Interviewer: What is the target?

Designer: It is 2-amino-4-hydroxy-6-hydroxymethyldihydropteridine diphosphokinase, a folate-pathway enzyme from Gammaproteobacteria. Every structure and change in binding described here comes from prediction, not measurement.

Interviewer: The target sequence is MTRAYIGIGSNIDKRFHIIKVLEELAQEFEQLQVSPVYQTAAEGFNGEDFYNLVVGLETALSPFEMYSRLREIEASHLRIRMSQNQFISRTLDLDQLMYADRIIAGQHVVLPSPDIVEYAFVLKPLFDIVPDLIHPGLNKSIAQLWQEFDKTELQLQRVELQAT

The starting 79-residue minibinder is SEAERERQRRIARRLFERALAFAIRKGASLMKLGVLEYYYQKYLSSPDSSPENFLRLLREAARNPRFRRIFREILAYLQ

Folding the sequences together gives this model.
Amino acid sequence: MTRAYIGIGSNIDKRFHIIKVLEELAQEFEQLQVSPVYQTAAEGFNGEDFYNLVVGLETALSPFEMYSRLREIEASHLRIRMSQNQFISRTLDLDQLMYADRIIAGQHVVLPSPDIVEYAFVLKPLFDIVPDLIHPGLNKSIAQLWQEFDKTELQLQRVELQAT
Amino acid sequence: SEAERERQRRIARRLFERALAFAIRKGASLMKLGVLEYYYQKYLSSPDSSPENFLRLLREAARNPRFRRIFREILAYLQ
């Protein structure tokens, strides 16, 4: 079993999709650790905010098997009808962030994810659950990366999930 | 003319197909592929059939910090 960290994002029916995926991950993987959930302000894309969080889990899947499994889970959260004007719903985004101390620069799998140091909505929830974890490419703790992160214009609001 | 609009849409369709294949090779999530398809549908719904209008819509997608990296890479690939 190997420790991996997954970024979760949703911006359409986001409470439903996040609650559902957390239940699915808890059933499939061991030792699920769930960060606080964050809302990002002023998304700009379609007028709806994103919810983002990070989970840690134990897996027997390899990094590529994990990539494939995450795409399968995303697909199960879509309501796709294939037609001449095909549409893919944008309900759930699952990204592999770290897989133990592996460094991979593949076509389909890049680990650690460059998103970790680029987005507060990834770095902050990762900091919340594993501040002492070492980023193997940068040789810095997640806490150190968060300390160095430019926070001047970013708004990140912690939100609570409730069954409704 | 209608013939010119059809030629323009054919060019834009090839741009979209190349962008989609590129994003799949890069391992983009289904959400990111869906965002790309969303902007292509927005192009198809526009009265402006120029391929430049599609590229302009992809630049609009790149303004969102969440999608900036993948769309900047797509735009660089398409040039």
């Amino acid at each position: 079993m190997t420790r991996a960290y997954i970024g979760i994002g949703s911006n359409i029916d986001k409470r439903f999709h996040i609650i559902k995926v957390l239940e699915e991950l808890a059933q499939e993987f061991e030792q699920l650790q769930v960060s606080p959930v964050y809302q990002t302000a002023a998304e700009g894309f379609n007028g709806e905010d994103f919810y983002n969080l990070v989970v840690g889990l134990e897996t027997a899947l390899s990094p590529f098997e994990m990539y494939s499994r995450l795409r399968e889970i995303e697909a199960s959260h879509l309501r796709i009808r294939m037609s001449q004007n095909q549409f893919i719903s944008r309900t759930l985004d699952l990204d592999q962030l770290m897989y133990a101390d592996r460094i991979i620069a593949g076509q389909h799998v890049v680990l650690p994810s460059p998103d970790i140091v680029e987005y507060a909505f990834v770095l902050k929830p990762l900091f919340d659950i594993v501040p002492d974890l070492i980023h193997p490419g940068l040789n810095k703790s997640i806490a150190q990366l968060w300390q160095e992160f430019d926070k001047t214009e970013l708004q990140l609001q912690r939100v609570e999930l409730q069954a409704t | 003319s209608e013939a010119e609009r059809e030629r323009q849409r054919r060019i834009a369709r090839r741009l979209f197909e190349r962008a989609l294949a590129f994003a799949i090779r890069k391992g983009a999530s289904l959400m990111k592929l869906g965002v790309l398809e969303y902007y292509y549908q927005k192009y198809l719904s526009s009265p402006d059939s120029s391929p430049e209008n599609f590229l302009r819509l992809l630049r609009e997608a790149a303004r969102n910090p969440r999608f900036r990296r993948i769309f900047r890479e797509i735009l660089a690939y398409l040039q």

What is the site like?

Designer: The target presents aromatic side chains, including Phe45, Phe50 and Phe121, among acidic ones such as Glu43, Asp93 and Glu118.

Interviewer: What does Met31→Gln do to the binder?

Designer: Met31, in helix 2, rests against target Phe50 and the stretch from Arg90 to Asp93. The variant ranks lower than the reference, our best design so far, and cannot be placed reliably. A polar amide probably suits this partly hydrophobic spot poorly.

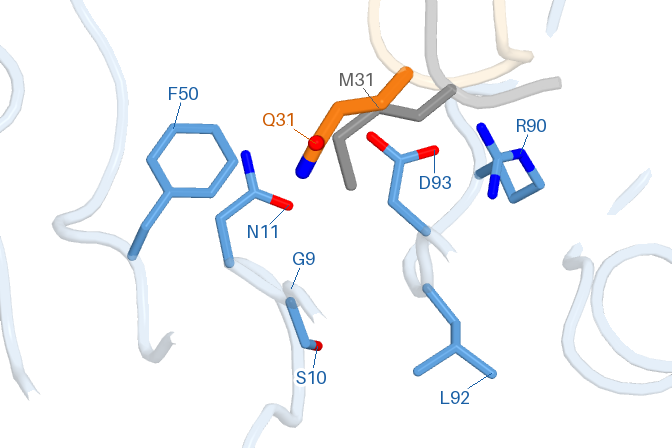
Met31→Gln near target Phe50, Leu92 and Asp93, with the old side chain gray, the new one orange and target residues blue. Only one of the repeated predictions is pictured each time, with dashes for its possible hydrogen bonds; the description keeps to bonds found in a majority of the models.

Interviewer: And Asn64→Glu + Arg66→Lys?

Designer: In this binder loop, Asn64 hydrogen-bonds to the target's Glu43 backbone. Arg66 forms a salt bridge with target Glu43, hydrogen-bonds to Thr40 and Asn52, and lies against Phe50 and Phe121. Predicted affinity decreases, with no dependable binding geometry. Glu64 might repel Glu43, or lysine might miss arginine's bonds.

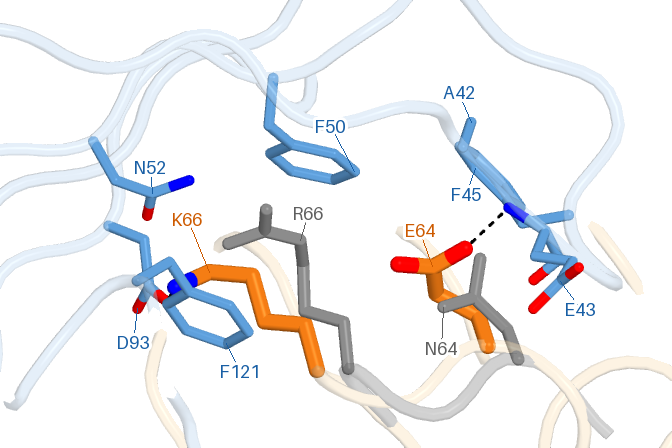
Asn64→Glu + Arg66→Lys near target Glu43, Phe50 and Asn52.

Interviewer: What about Glu37→Tyr?

Designer: Glu37, in helix 2, only grazes target Ile88. The change is predicted to diminish binding and leaves the placement uncertain, which so marginal a contact does not explain.

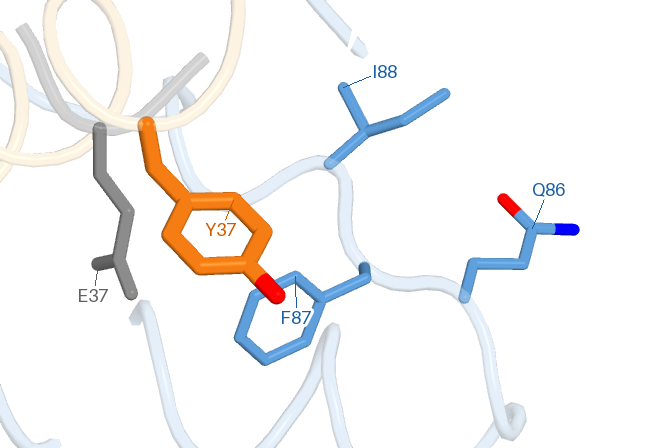
Glu37→Tyr near target Phe87 and Ile88.

Interviewer: Arg69→Lys?

Designer: Arg69, in helix 4, touches target Pro114 and forms salt bridges with Asp115 and Glu118. Lysine ranks lower, without a trustworthy complex. Positive charge alone apparently cannot stand in for arginine here.

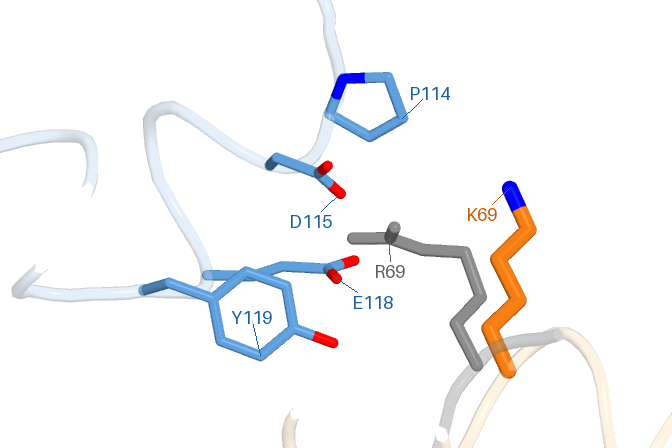
Arg69→Lys near target Pro114, Asp115 and Glu118.

Interviewer: How does Ser29→Arg + Arg66→Tyr fare?

Designer: Ser29, just before helix 2, hydrogen-bonds to target Asp93, while Arg66 holds its network around target Thr40, Glu43 and Asn52. Predicted affinity decreases, and the arrangement is unclear. Crowding at 29 or lost bonds at 66 could be responsible.

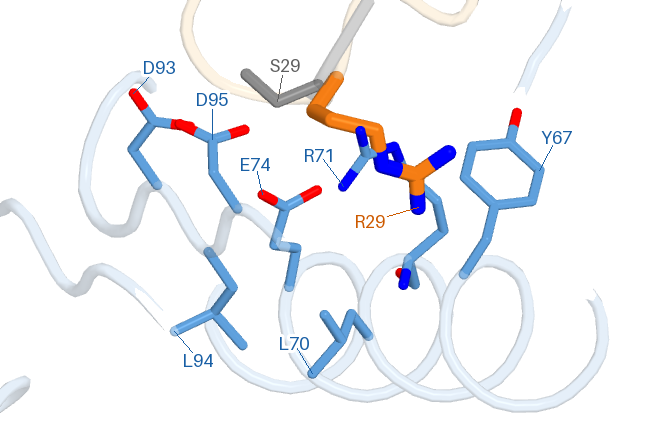
Ser29→Arg near target Glu74, Asp93 and Asp95, with the variant overlaid on the reference's pose.

Interviewer: And Val35→Thr + Arg68→Ile?

Designer: Val35, in helix 2, leans on target Phe45, and Arg68, in helix 4, pairs with target Glu118. This variant ranks lower and has no convincing placement. It makes a hydrophobic contact more polar and removes a charge, and either could matter.

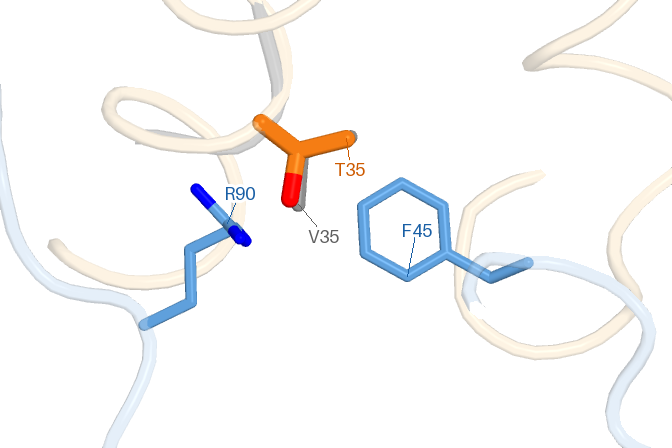
Val35→Thr near target Phe45 and Arg90, with the variant overlaid on the reference's pose.

Interviewer: What happens with Arg66→Ile?

Designer: Arg66 has polar links to target Thr40, Glu43 and Asn52. Isoleucine is predicted to diminish binding, and the complex is poorly defined, plausibly because a hydrocarbon side chain cannot make those links.

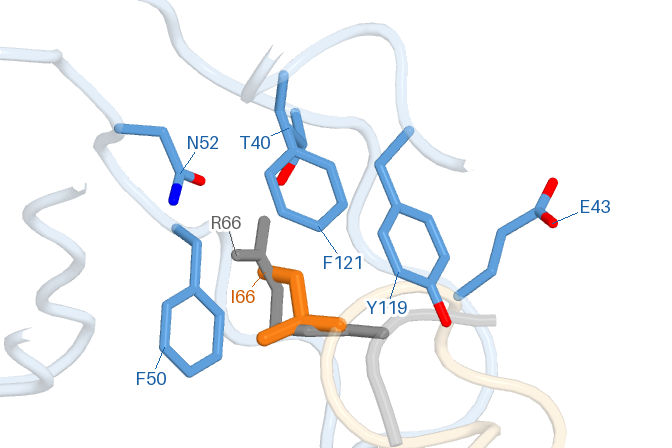
Arg66→Ile near target Thr40, Glu43, Phe50 and Asn52.

Interviewer: Ser29→Asn?

Designer: Ser29 hydrogen-bonds to target Asp93. Predicted affinity decreases, with no reliable geometry. Asparagine can also donate a hydrogen bond, so serine's small size may be what fits.

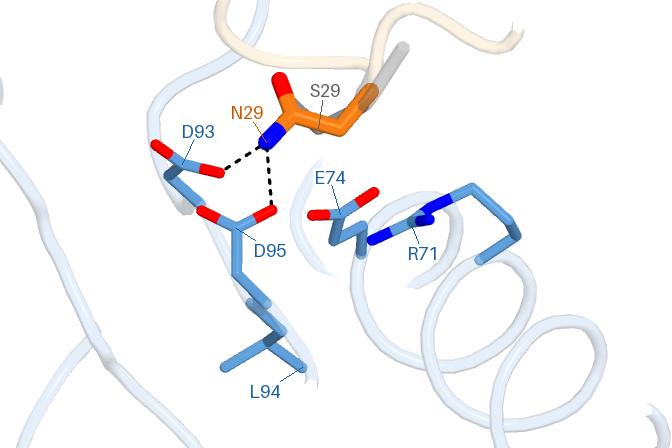
Ser29→Asn near target Glu74, Asp93 and Asp95.

Interviewer: And Asn64→Ser?

Designer: Asn64 bonds to the backbone of target Glu43. The change is predicted to boost binding greatly, and this variant becomes the reference. Ser64 also hydrogen-bonds to Glu43. Elsewhere, the backbones of binder Ile24 and Arg25 gain bonds to target His108, and binder Leu30 meets target Arg71. Binder Ala28 and Pro65 lose backbone bonds, and Arg69 loses its bridge to target Glu118. The shorter side chain may let the whole binder settle differently.

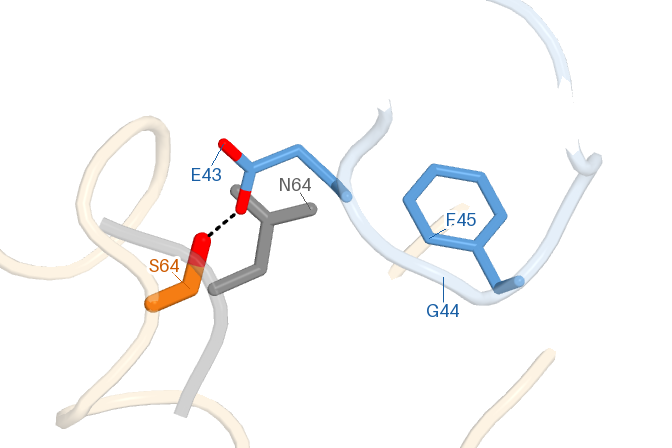
Asn64→Ser near target Glu43, Gly44 and Phe45.

Interviewer: What does Arg25→Gln do?

Designer: Arg25, in helix 1, bonds backbone to backbone with target His108. The variant ranks lower. Gln25 lies against target Gln107 instead, and contacts shift as far away as helix 4. Arginine may help position the backbone for that bond.

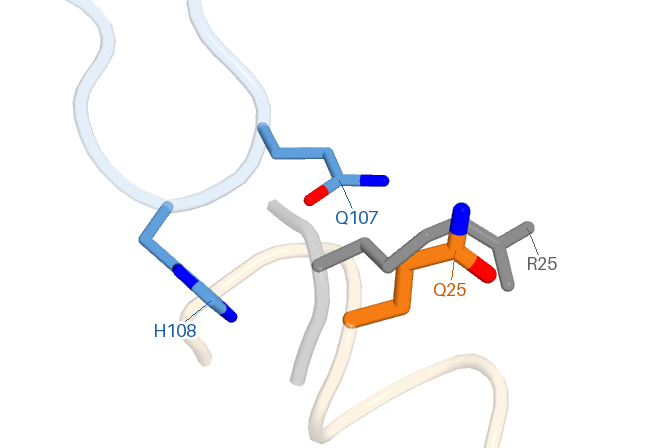
Arg25→Gln near target Gln107 and His108.

Interviewer: Met31→Thr?

Designer: Met31 now nestles against target Phe50, Thr91, Leu92 and Asp93. Predicted affinity decreases sharply, and no credible complex emerges. Together with the glutamine result, this suggests a need for a long, nonpolar side chain.

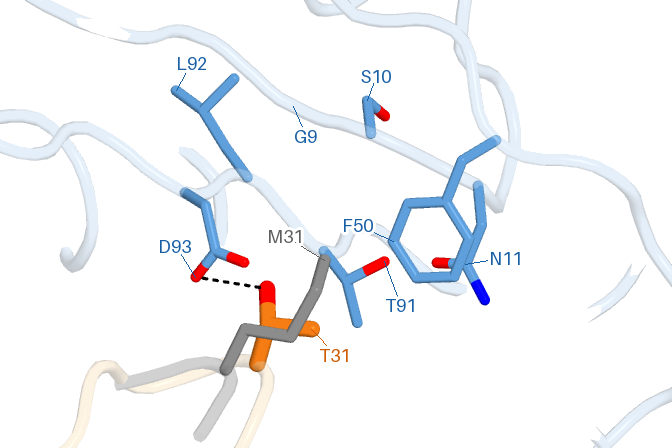
Met31→Thr near target Phe50, Thr91 and Leu92.

Interviewer: How about Ile24→Glu + Arg69→Val?

Designer: Ile24, in helix 1, bonds through its backbone to target His108. Arg69 touches target Pro114 and Glu118, pairs with Asp115, and makes a backbone bond to Tyr119. The variant ranks higher, so both changes carry forward. Glu24 keeps the His108 bond. Val69 gives up the salt bridge, keeps the other contacts and adds packing against Tyr119. Compact nonpolar contact may suffice there, though neither change can be credited alone.

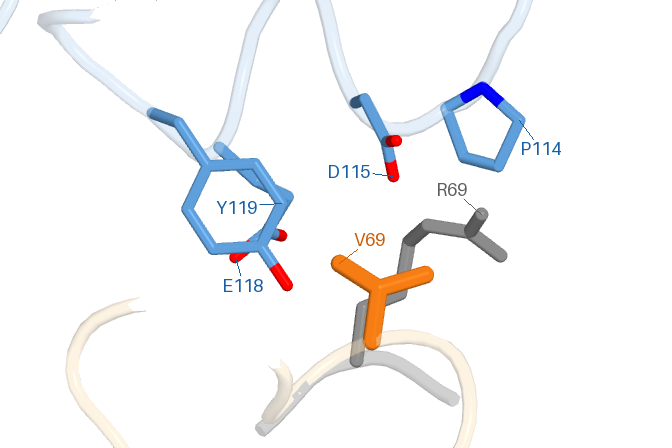
Arg69→Val near target Pro114, Asp115, Glu118 and Tyr119.

Interviewer: And Gly34→Ala?

Designer: Gly34, in helix 2, brushes target Arg90. Predicted affinity is essentially unchanged, and the reference keeps glycine. Ala34 skims target Phe87 and Arg90, and binder Leu30 gains contact with Arg90. The methyl group seems merely tolerated.

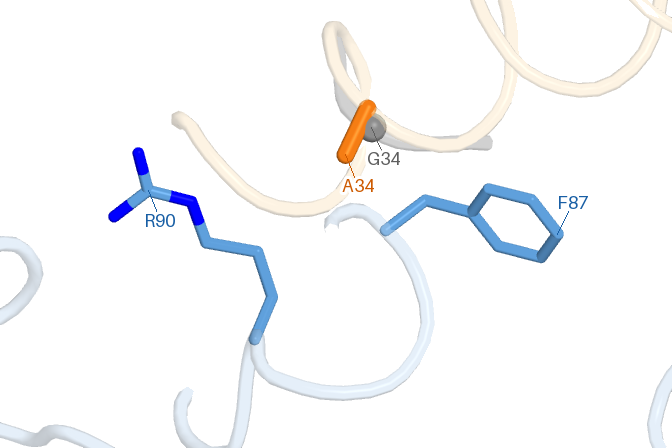
Gly34→Ala near target Phe87 and Arg90.

Interviewer: What does Arg66→Ile do in this reference?

Designer: Arg66 hydrogen-bonds to target Thr40 and Asn52, makes backbone bonds to Glu43 and Tyr119, and lies against Glu43, Phe50 and Phe121. The variant ranks far lower. Ile66 retains both phenylalanines and the Tyr119 bond but loses the rest, and binder Ser64 releases Glu43. Hydrophobic contact seemingly cannot replace the polar network.

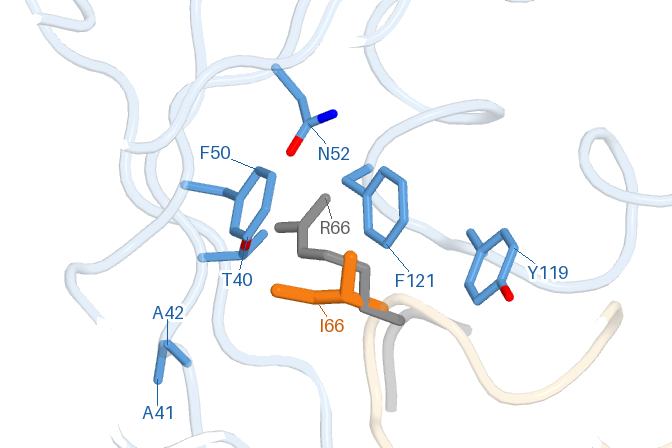
Arg66→Ile near target Thr40, Phe50, Asn52 and Phe121.

Interviewer: Pro65→Leu?

Designer: Pro65, in the same loop, rests on target Glu43. Predicted affinity increases, making this the new reference. The Leu65 backbone bonds to Glu43, while Ser64 loses its own bond there. The side chain of binder Glu24 now bonds to target His108, and binder Phe67 meets target Phe50. Replacing proline frees a backbone NH and loosens the loop, which probably helps.

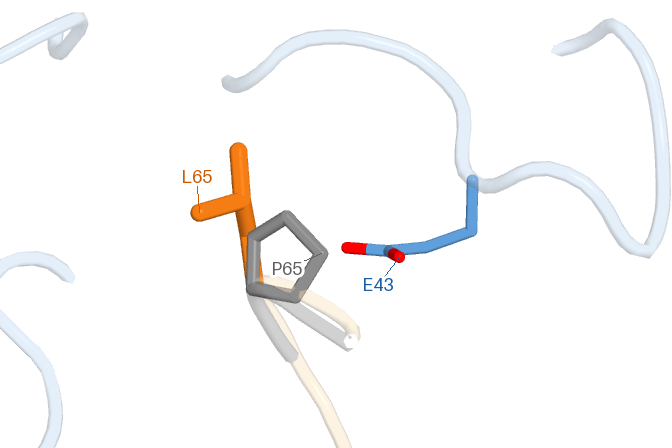
Pro65→Leu beside target Glu43.

Interviewer: And Leu33→Phe + Leu65→Pro?

Designer: Leu33, in helix 2, has no lasting target contact, and Leu65 makes that Glu43 bond. The pair is predicted to diminish binding substantially. Phe33 makes no lasting contact either, and Pro65 only skirts target Glu43, Tyr119 and Phe121. Binder Glu37 gains a bridge to target Arg90, while Leu30 leaves target Arg71. Losing the backbone bond likely hurts, but Phe33 may contribute.

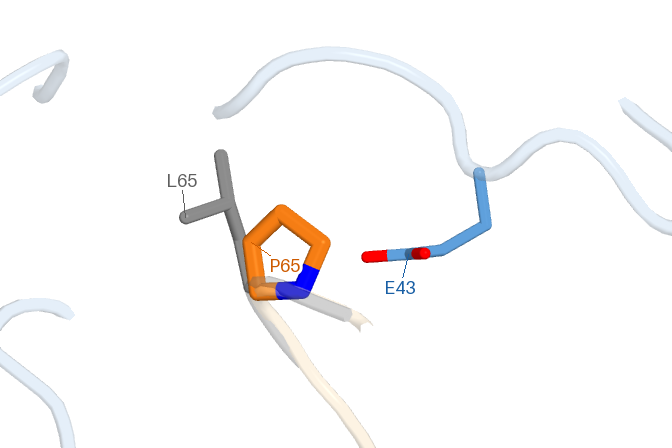
Leu65→Pro beside target Glu43.

Interviewer: What about Gly27→Ser?

Designer: Gly27, in the loop after helix 1, makes a backbone bond to target Arg71. Serine ranks far lower. It loses that bond, touching target Tyr67 and His108 and bonding to the His108 backbone instead. Binder Glu24 switches from a side-chain to a backbone bond with His108. The turn may need a shape that glycine adopts most easily.

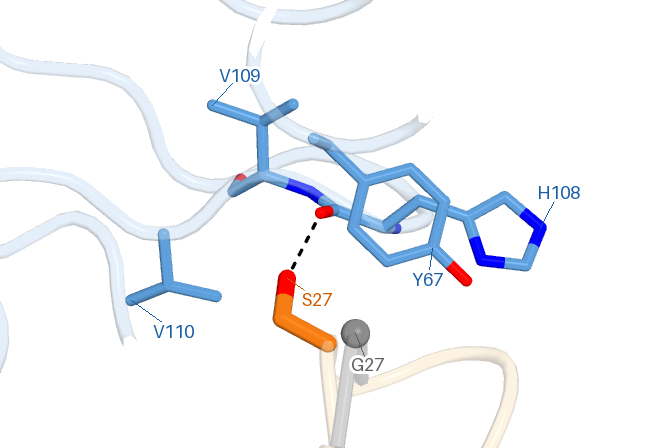
Gly27→Ser near target Tyr67 and His108.

Interviewer: Which design is best overall?

Designer: The one with Ile24→Glu + Asn64→Ser + Pro65→Leu + Arg69→Val. It ranks far higher than the start, and its interface is predicted with confidence.

Its sequence is SEAERERQRRIARRLFERALAFAERKGASLMKLGVLEYYYQKYLSSPDSSPENFLRLLREAARSLRFRVIFREILAYLQ

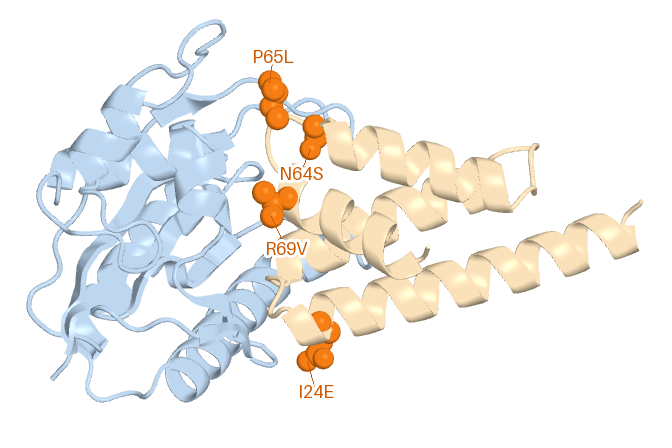
The final complex, with the target pale blue, the binder pale orange and the side chains that differ from the start as orange spheres.

Interviewer: So what does this target want from a binder?

Designer: The predictions favor long, nonpolar Met31 against target Phe50 and Leu92, and Arg66 combining hydrogen bonds to target Thr40 and Asn52 with aromatic contact. They favor small residues in the loops, namely Gly27, Ser29 and Ser64, along with Leu65, whose backbone reaches target Glu43. Arg25 is preferred over glutamine near target His108, and Glu24 and Val69 are favored as a pair.

In the model, binder Val35, Tyr38, Tyr39 and Phe67 cover target Phe45. Binder Lys32 pairs with target Asp93 and Asp95, and Arg68 and Arg72 with target Glu118, though none of these is varied alone.

The predictions argue against polar replacements at 31, larger side chains at 27 or 29, proline at 65, tyrosine at 37, lysine in place of Arg69, and giving up Arg66.